# A minibinder along the amino terminus of a Bacillaceae nuclease

A methionine begins the chain of this Bacillaceae nuclease, at the tip of a leucine-rich loop flanked by charged helices. The starting binder, a helical protein of 80 residues, was modeled against that loop. All structures here were computed, and every statement about binding is a prediction drawn from a modeled interface, not a measurement.

Target sequence: MSLYKLRTKPLHLATLEILQRRMTLSPKASNDYTRWLKGFEGEQRFDQFIEPIANESYLLHDLLLKKQNTTFQIDSLLITPEKIYLFEIKNYEGDFLYEDEKFYRLPNTEILNPLHQLQRAAALLGQLLKSHGHTIPIEGYVIFIHPHFHLYNAPLTPSIIFPTQIKPFLEQLKTASLLTSYHERLAQDLNDLHLNDSALNEIPSYTFDSLQKGMSCFQCFSFSVRLNGHRCLCENCGAYEAYRDALLRNVDEFKMLFPDEKIRTKLIYEWGGKLGSYKRIRTVLQKHFTKKRNNRWMYFE

Starting binder: MPYPLYQLNERQNRLYQYFARELREYFRRNPRRYRDFFRGRSRSERDREIIYLLMELVRRQGPRLSFSDILRQLRRRFRR

In silico complex, binder last:
Amino acid sequence: MSLYKLRTKPLHLATLEILQRRMTLSPKASNDYTRWLKGFEGEQRFDQFIEPIANESYLLHDLLLKKQNTTFQIDSLLITPEKIYLFEIKNYEGDFLYEDEKFYRLPNTEILNPLHQLQRAAALLGQLLKSHGHTIPIEGYVIFIHPHFHLYNAPLTPSIIFPTQIKPFLEQLKTASLLTSYHERLAQDLNDLHLNDSALNEIPSYTFDSLQKGMSCFQCFSFSVRLNGHRCLCENCGAYEAYRDALLRNVDEFKMLFPDEKIRTKLIYEWGGKLGSYKRIRTVLQKHFTKKRNNRWMYFE
Amino acid sequence: MPYPLYQLNERQNRLYQYFARELREYFRRNPRRYRDFFRGRSRSERDREIIYLLMELVRRQGPRLSFSDILRQLRRRFRR
Repeated sequence: MSLYKLRTKPLHLATLEILQRRMTLSPKASNDYTRWLKGFEGEQRFDQFIEPIANESYLLHDLLLKKQNTTFQIDSLLITPEKIYLFEIKNYEGDFLYEDEKFYRLPNTEILNPLHQLQRAAALLGQLLKSHGHTIPIEGYVIFIHPHFHLYNAPLTPSIIFPTQIKPFLEQLKTASLLTSYHERLAQDLNDLHLNDSALNEIPSYTFDSLQKGMSCFQCFSFSVRLNGHRCLCENCGAYEAYRDALLRNVDEFKMLFPDEKIRTKLIYEWGGKLGSYKRIRTVLQKHFTKKRNNRWMYFE
Repeated sequence: MPYPLYQLNERQNRLYQYFARELREYFRRNPRRYRDFFRGRSRSERDREIIYLLMELVRRQGPRLSFSDILRQLRRRFRR
């Protein structure tokens, strides 16, 4: 297998995504959501470019690693027989300026220099790999993934890949050389060193009572969903979904927003906007969760 | 139409890593089965679908999941 790790939606983004559908976000929280969403979309777009060319390589997406007390993230990593390629993905849109070794969003907003971010990640990865007995060379690239990105006065460096250069650049990374058991061990070591990110930063306050209730459409996320036999019909986009699947997704959203709450039939009924019946909900929950009792109360976990 | 791929919790991730290692070893020893499960797909497409299915199975079945369950679900989903 060449693909070792897929990209997952960050917990922070997933939480804000549910909240923006069930409450009005402040301008600050709405901007935060947009920033996280654009970053994730840019990374997913890069995944689509690199995955087809990685057949003779090992590919890992979305690594969170630690060296001593310093955590660092790698957007994508490609293992070839000769070297590791490290990718820093930037989904900037619009006009930028490079001047005096700094990057500016026009007209005059300085941004963090992505070449410095790349160099820091490459140095930390090199130290981490050396401490685990790996001395394979590392080569880093900043990828500007947005098709409407422009950088005026761009430096002449091979470490920056512009949108129109992505496909031919990735084709050049293909190799005829064979991976060995050493490279498979390297891929597995990196996959084992990956940390789950459980930190949530600056999430808006909410309560069960303050949030919009309902079971959303899997396709368009409208709450205009009605029950038709064993299926949910979205009245906004016309999509059908099995009731069980819609309910389980709705329970996953509940657990994400209220991780300390017990899953109880009455609570899930109210959370889903009273779609379905207590009996139908209980039948699905019994199949997919462990039934428990606390004194006289039944719940699921 | 891709389903959202959510991060596994620490317990789920340990279980995923265990079965992912076992499955990679299985296909290394049985390369014909790897090729046959996904006839007509690129290697990266096969790997993406395998990882996605494994993460979904771990998330929904948890500690009750067995390796034979994983192989059965692979055969069922990608029946020849």

Each design added binder mutations to the template, meaning the best design up to that point, and was compared with it.

## Helix 1 and the binder's opening loop

The first design combined R21Y and I70F. Arg21 had formed a salt bridge with target Asp192, while Ile70 had no consistent partner. The pair was expected to reduce affinity. Tyr21 only grazed target Gln188 and Phe70 stayed out of contact, so the lost charge pair was the likeliest cause.

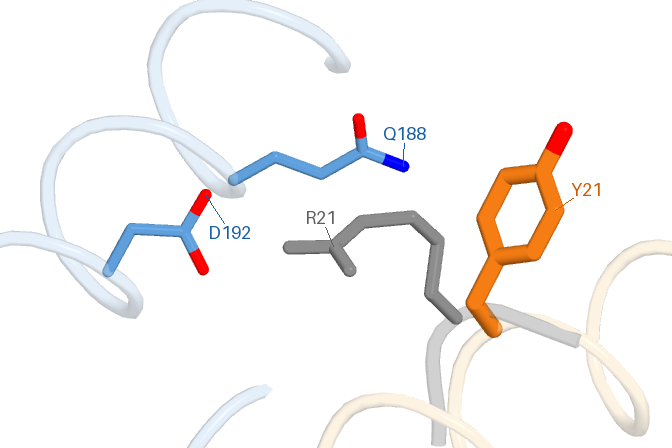
R21Y beside target Gln188 and Asp192, with the old side chain gray, the new one orange and target residues blue. In every panel, a dashed line is a polar contact in that particular model; the discussion ignores those that don't recur across predictions.

Next came L5V, L8A, R21K and R28Q. Leu5 had rested against target Leu6 and Thr8, with a backbone hydrogen bond to Lys9. Leu8's backbone had bonded to target Asn196, Arg21 had paired with Asp192, and Arg28 had brushed Glu184. Lower affinity was expected. The binder shifted, taking Val5 to target Gln44 and Gln48. Lys21 kept the charge but not the salt bridge, perhaps for lack of arginine's reach.

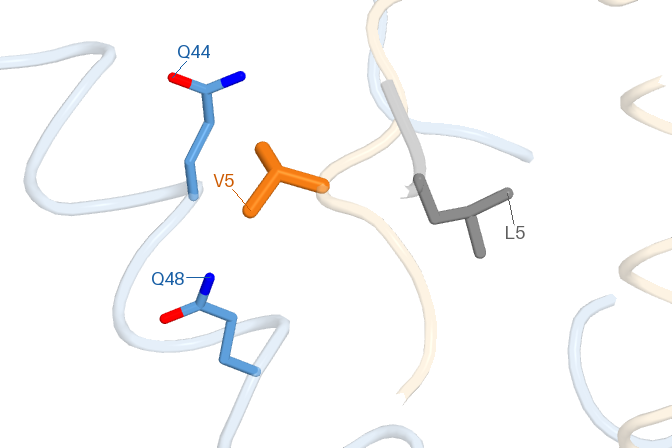
L5V near target Gln44 and Gln48, with the old binder superposed on the new pose.

## Helix 3 and the target's amino terminus

M1V, Q7L and R48P followed. The binder's Met1 had been free, Gln7 had hydrogen-bonded to the backbone of target Asp197, and Arg48 had lain against target Leu6 while pairing with Glu51. The mutations were expected to reduce affinity sharply. No reliable complex emerged, plausibly because proline both removed the salt bridge and disrupted helix 3.

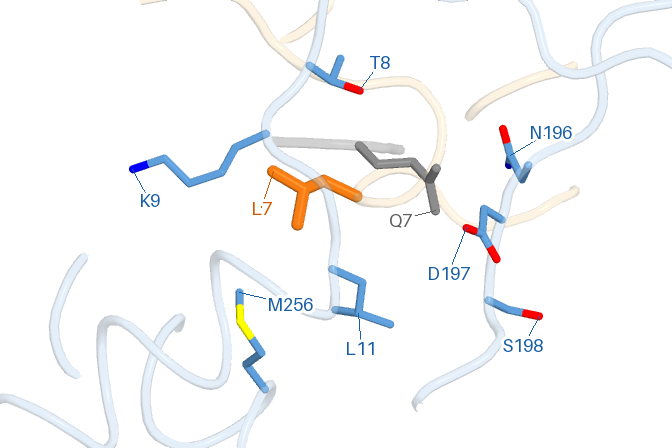
Q7L superposed on the earlier pose, near target Lys9, Asn196 and Asp197.

L5D, Q7N, R24I and R48Y altered Leu5, Gln7 and Arg48, with those same contacts, plus Arg24, which had leaned on target Tyr4 and bonded to its backbone. A large drop in affinity was expected. The binder's placement became uncertain, and with so many contacts at stake, no single mutation could be blamed.

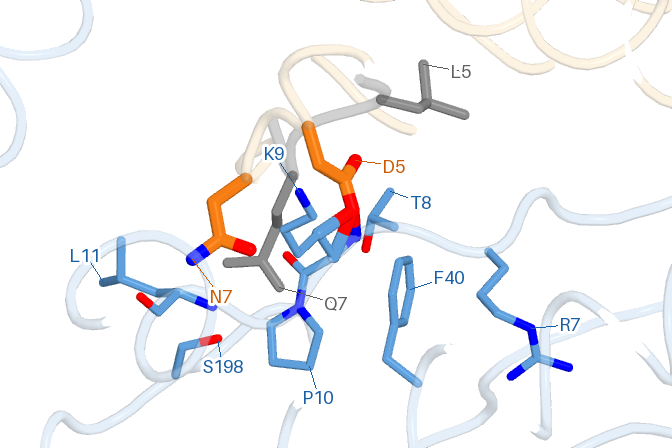
Q7N and L5D near target Arg7, Thr8, Lys9 and Leu11.

Another design carried P4K, Y6R, Y34R and R48F. Pro4 had skimmed target Lys9, Tyr6 had lain against Lys9 and Ala14, Tyr34 had brushed Met1, and Arg48 had bridged to Glu51. Expected affinity fell steeply, with no dependable pose. Phenylalanine could not pair with glutamate, and the added positive charges may have suited the surroundings of target Lys9 poorly.

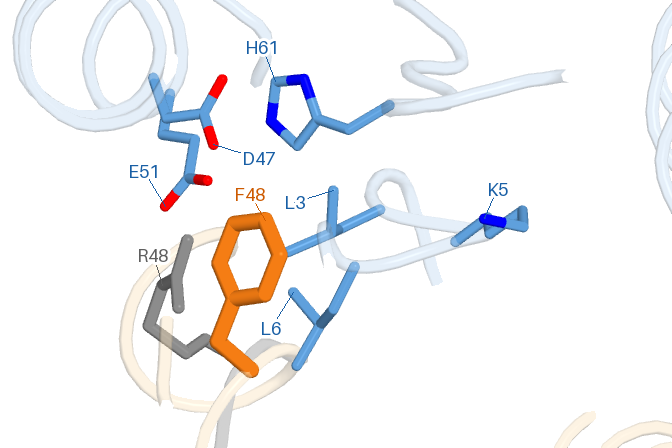
R48F superposed on the earlier pose, near target Leu3, Leu6 and Glu51.

L5G, D47P and R60K came next. Leu5 had held the target loop, and Arg60 had grazed target Leu248 and His288. The binder's Asp47 had nestled against target Met1 and Leu3, hydrogen-bonding to the backbone of Ser2 and Leu3. This set was expected to reduce affinity greatly, and the model found no convincing arrangement. Proline could not accept aspartate's side-chain hydrogen bonds and probably strained the helix too.

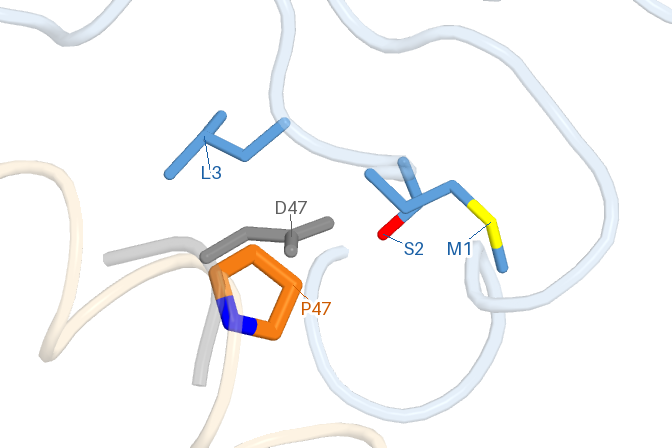
D47P beside target Met1, Ser2 and Leu3.

R43E, I51L and R59Y all fell in helix 3. Arg43 had contacted target Ser2 and Asn55, Ile51 had covered Leu3, Tyr4 and Leu6, and Arg59 had only skirted Asp252. Together they were expected to enhance affinity, and this design became the template. In a shifted pose, Glu43 lay against target Asn55, Leu51 met Met1, Leu3 and Leu6, and Tyr59 hydrogen-bonded to Asp252 and Lys255. The binder's Tyr3 also reached target Phe40 and Gln44. Better nonpolar fit and a new polar anchor could both have contributed.

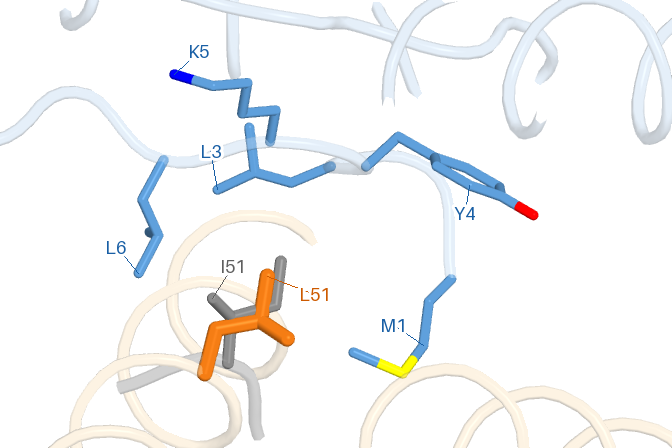
I51L among target Met1, Leu3, Tyr4 and Leu6.

D47A and L51Y replaced the aspartate that bound the backbone of target Ser2 and Leu3, and the leucine among target Met1, Leu3 and Leu6. They were expected to reduce affinity severely. The binder could not be placed reliably, perhaps because alanine gave up the hydrogen bonds while tyrosine crowded the nonpolar cluster.

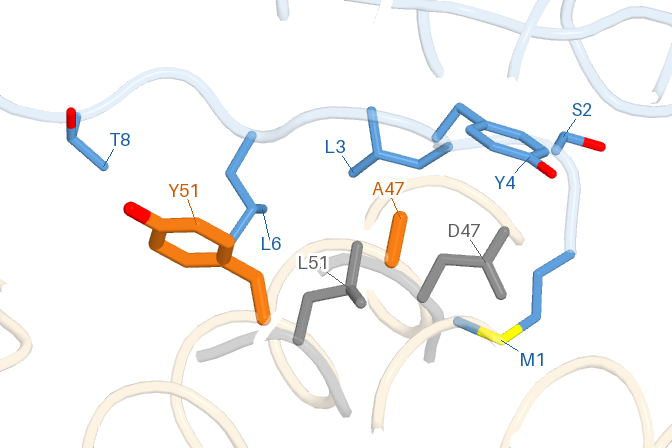
D47A and L51Y superposed on the earlier pose, near target Met1, Ser2, Leu3 and Leu6.

Y18R and S44V changed Tyr18, which had no lasting contact, and Ser44, which had rested against target Glu51. Affinity was expected to rise, and both were carried forward. Arg18 stayed unengaged, but Val44 reached target Leu3 and Ala54 as well as Glu51, suggesting that its branched side chain extended the hydrophobic contact. The binder's Arg28 also gained a salt bridge to target Glu184, and Glu43 a hydrogen bond to target Ser2.

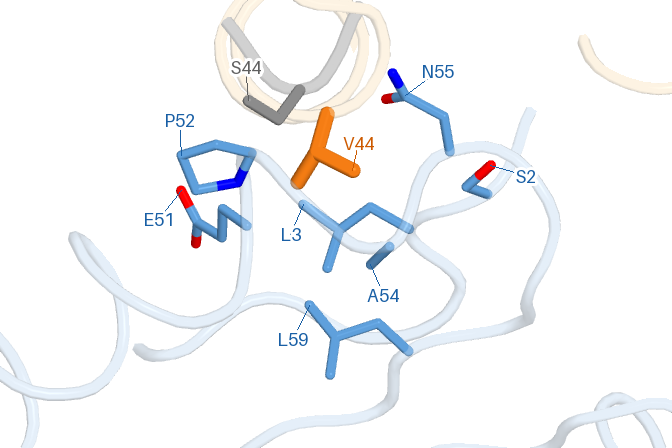
S44V near target Leu3, Glu51 and Ala54.

Among the positions changed by Y34H, R46G, S68D and R79G, only Tyr34 had steadily touched the target, at Met1. The combination was expected to enhance affinity and became the template. His34 kept that contact and the others made none, so the contacts did not explain the gain.

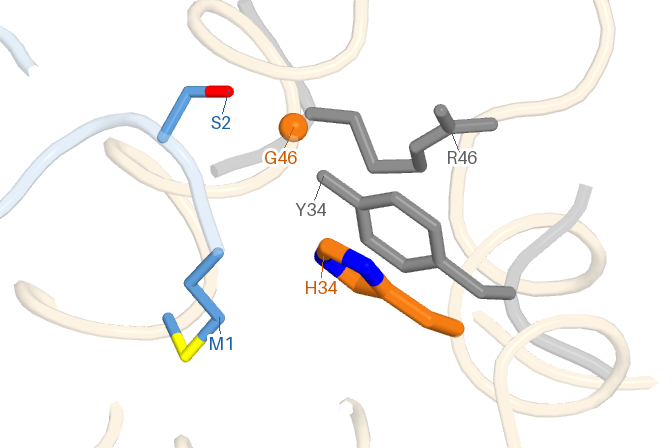
Y34H and R46G, shown with target Met1 and Ser2.

## The nonpolar cluster and its charged flanks

N13Y, R21H, R48A and L51M were tried together. Asn13 had brushed target Asn196, Arg21 had paired with Asp192, Arg48 had spanned Leu3, Leu6 and Glu51, and Leu51 had sat among Met1, Leu3 and Leu6. The design was expected to reduce affinity. Tyr13 settled against target His194 and Asn196, but His21 and Ala48 made no salt bridges and Met51 lost target Leu3. Those losses apparently outweighed the new contact.

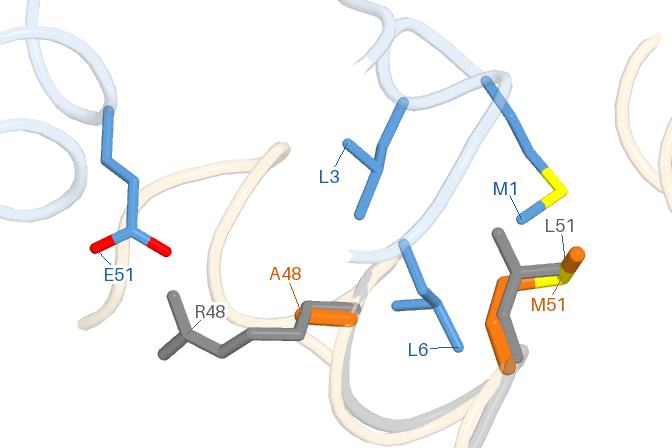
L51M and R48A near target Met1, Leu3, Leu6 and Glu51.

Y16D, R21Q and R60P removed Tyr16's light touch on target Leu6 and the arginines now bridging to target Asp192 and Asp252. Much weaker binding was expected, and no trustworthy pose remained. Losing charge pairs on both flanks, with proline entering helix 3, was a plausible reason.

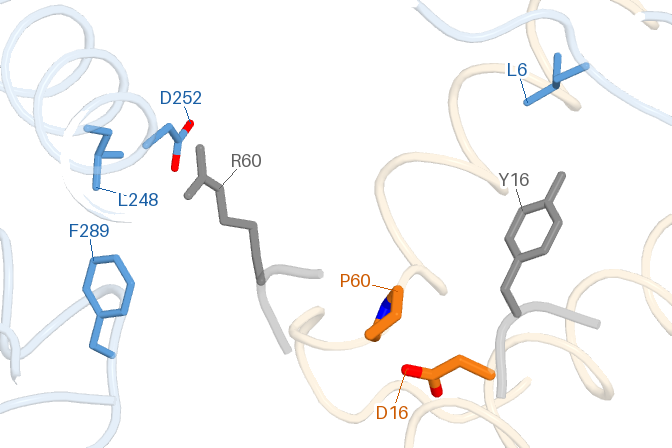
R60P and Y16D superposed on the earlier pose, near target Leu6, Leu248 and Asp252.

L23F, F27L and L51E surrounded target Met1, which Leu23 had grazed and Phe27 and Leu51 had pressed against. They were expected to reduce affinity by a wide margin. Phe23 and Leu27 made no consistent contact, Glu51 of the binder kept only target Leu6, and His34 also let go of the methionine. A carboxylate probably suited this oily cluster poorly, though its effect was not isolated.

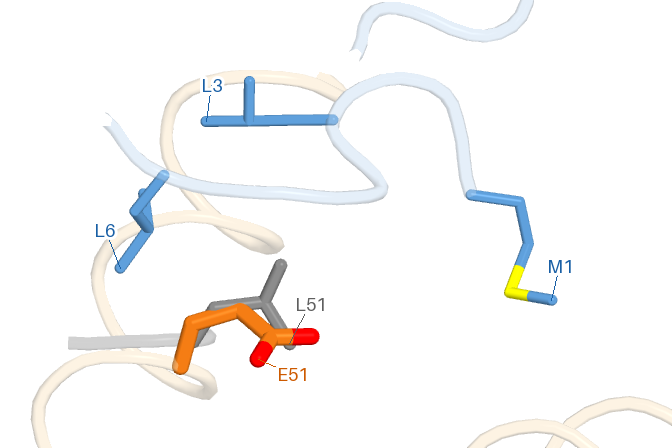
L51E beside target Met1, Leu3 and Leu6.

R21Y and Y59R changed the partner of target Asp192 and the tyrosine bonded to target Asp252 and Lys255. A decline in affinity was expected. Tyr21 again just brushed target Gln188, and Arg59 hardly reached Asp252. Opposite charge alone evidently did not secure a salt bridge, and nearby Lys255 may have discouraged arginine.

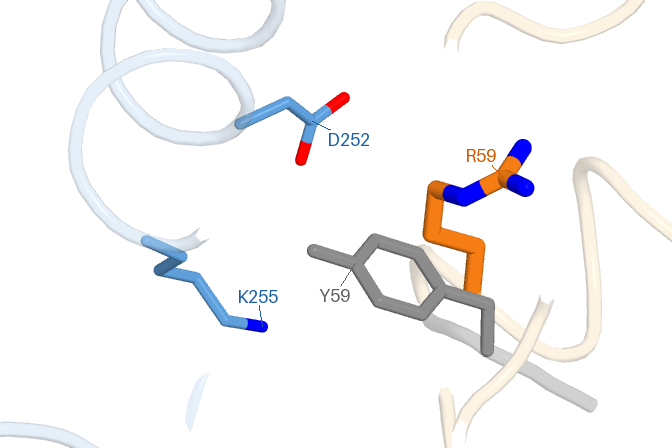
Y59R near target Asp252 and Lys255.

L5K, R21W, E43A and Y59F altered Leu5's contact with target Glu253, Arg21's bridge to Asp192, Glu43's bonds to Ser2, and Tyr59's bonds to Asp252 and Lys255. This design was expected to reduce affinity. Lys5 disengaged, Trp21 only skimmed target Gln188, and Ala43 kept just a backbone bond to target Asn55. Phe59 still lay against target Asp252 but, lacking the hydroxyl, made no hydrogen bonds. The combined polar losses likely explained the decline.

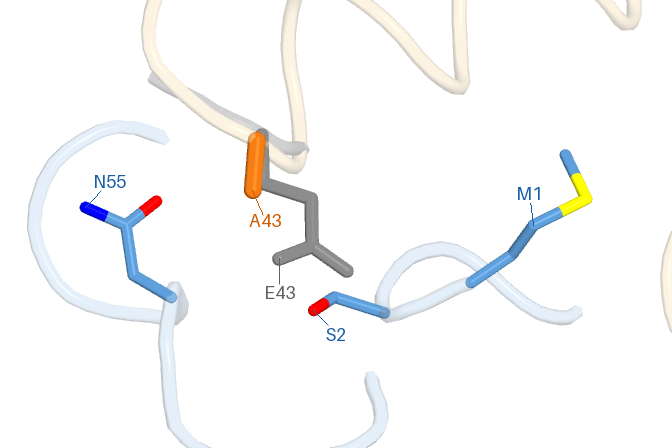
E43A near target Met1, Ser2 and Asn55.

## The interface as a whole

The best design carried Y18R, Y34H, R43E, S44V, R46G, I51L, R59Y, S68D and R79G. It was expected to enhance affinity greatly over the start, and its interface was modeled with confidence.

Final binder: MPYPLYQLNERQNRLYQRFARELREYFRRNPRRHRDFFRGRSEVEGDREILYLLMELVYRQGPRLSFDDILRQLRRRFGR

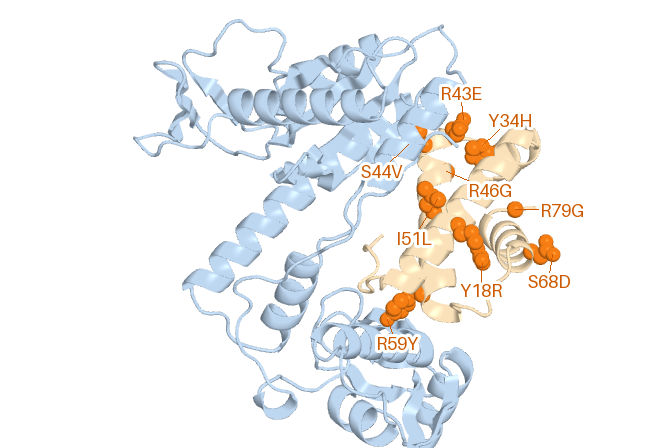
The final complex, with the target pale blue, the binder pale orange and side chains that differ from the start as orange spheres.

The predictions favored a nonpolar cradle for target Met1, Leu3 and Leu6, built from the binder's Leu51, Val44 and Phe27, with His34 alongside. They also favored acidic side chains at binder positions 43 and 47 to hydrogen-bond with the target's first residues. On the flanks, arginines at binder positions 21, 28, 48 and 60 paired with target Asp192, Glu184, Glu51 and Asp252, respectively, while Tyr59 offered both a ring and a hydroxyl near target Asp252 and Lys255.

The models disfavored designs with proline in helix 3, a charged or aromatic residue at binder position 51, or any tested replacement of Arg21, Asp47 or Arg48. Because mutations always came in groups, these preferences remain inferences from recurring patterns.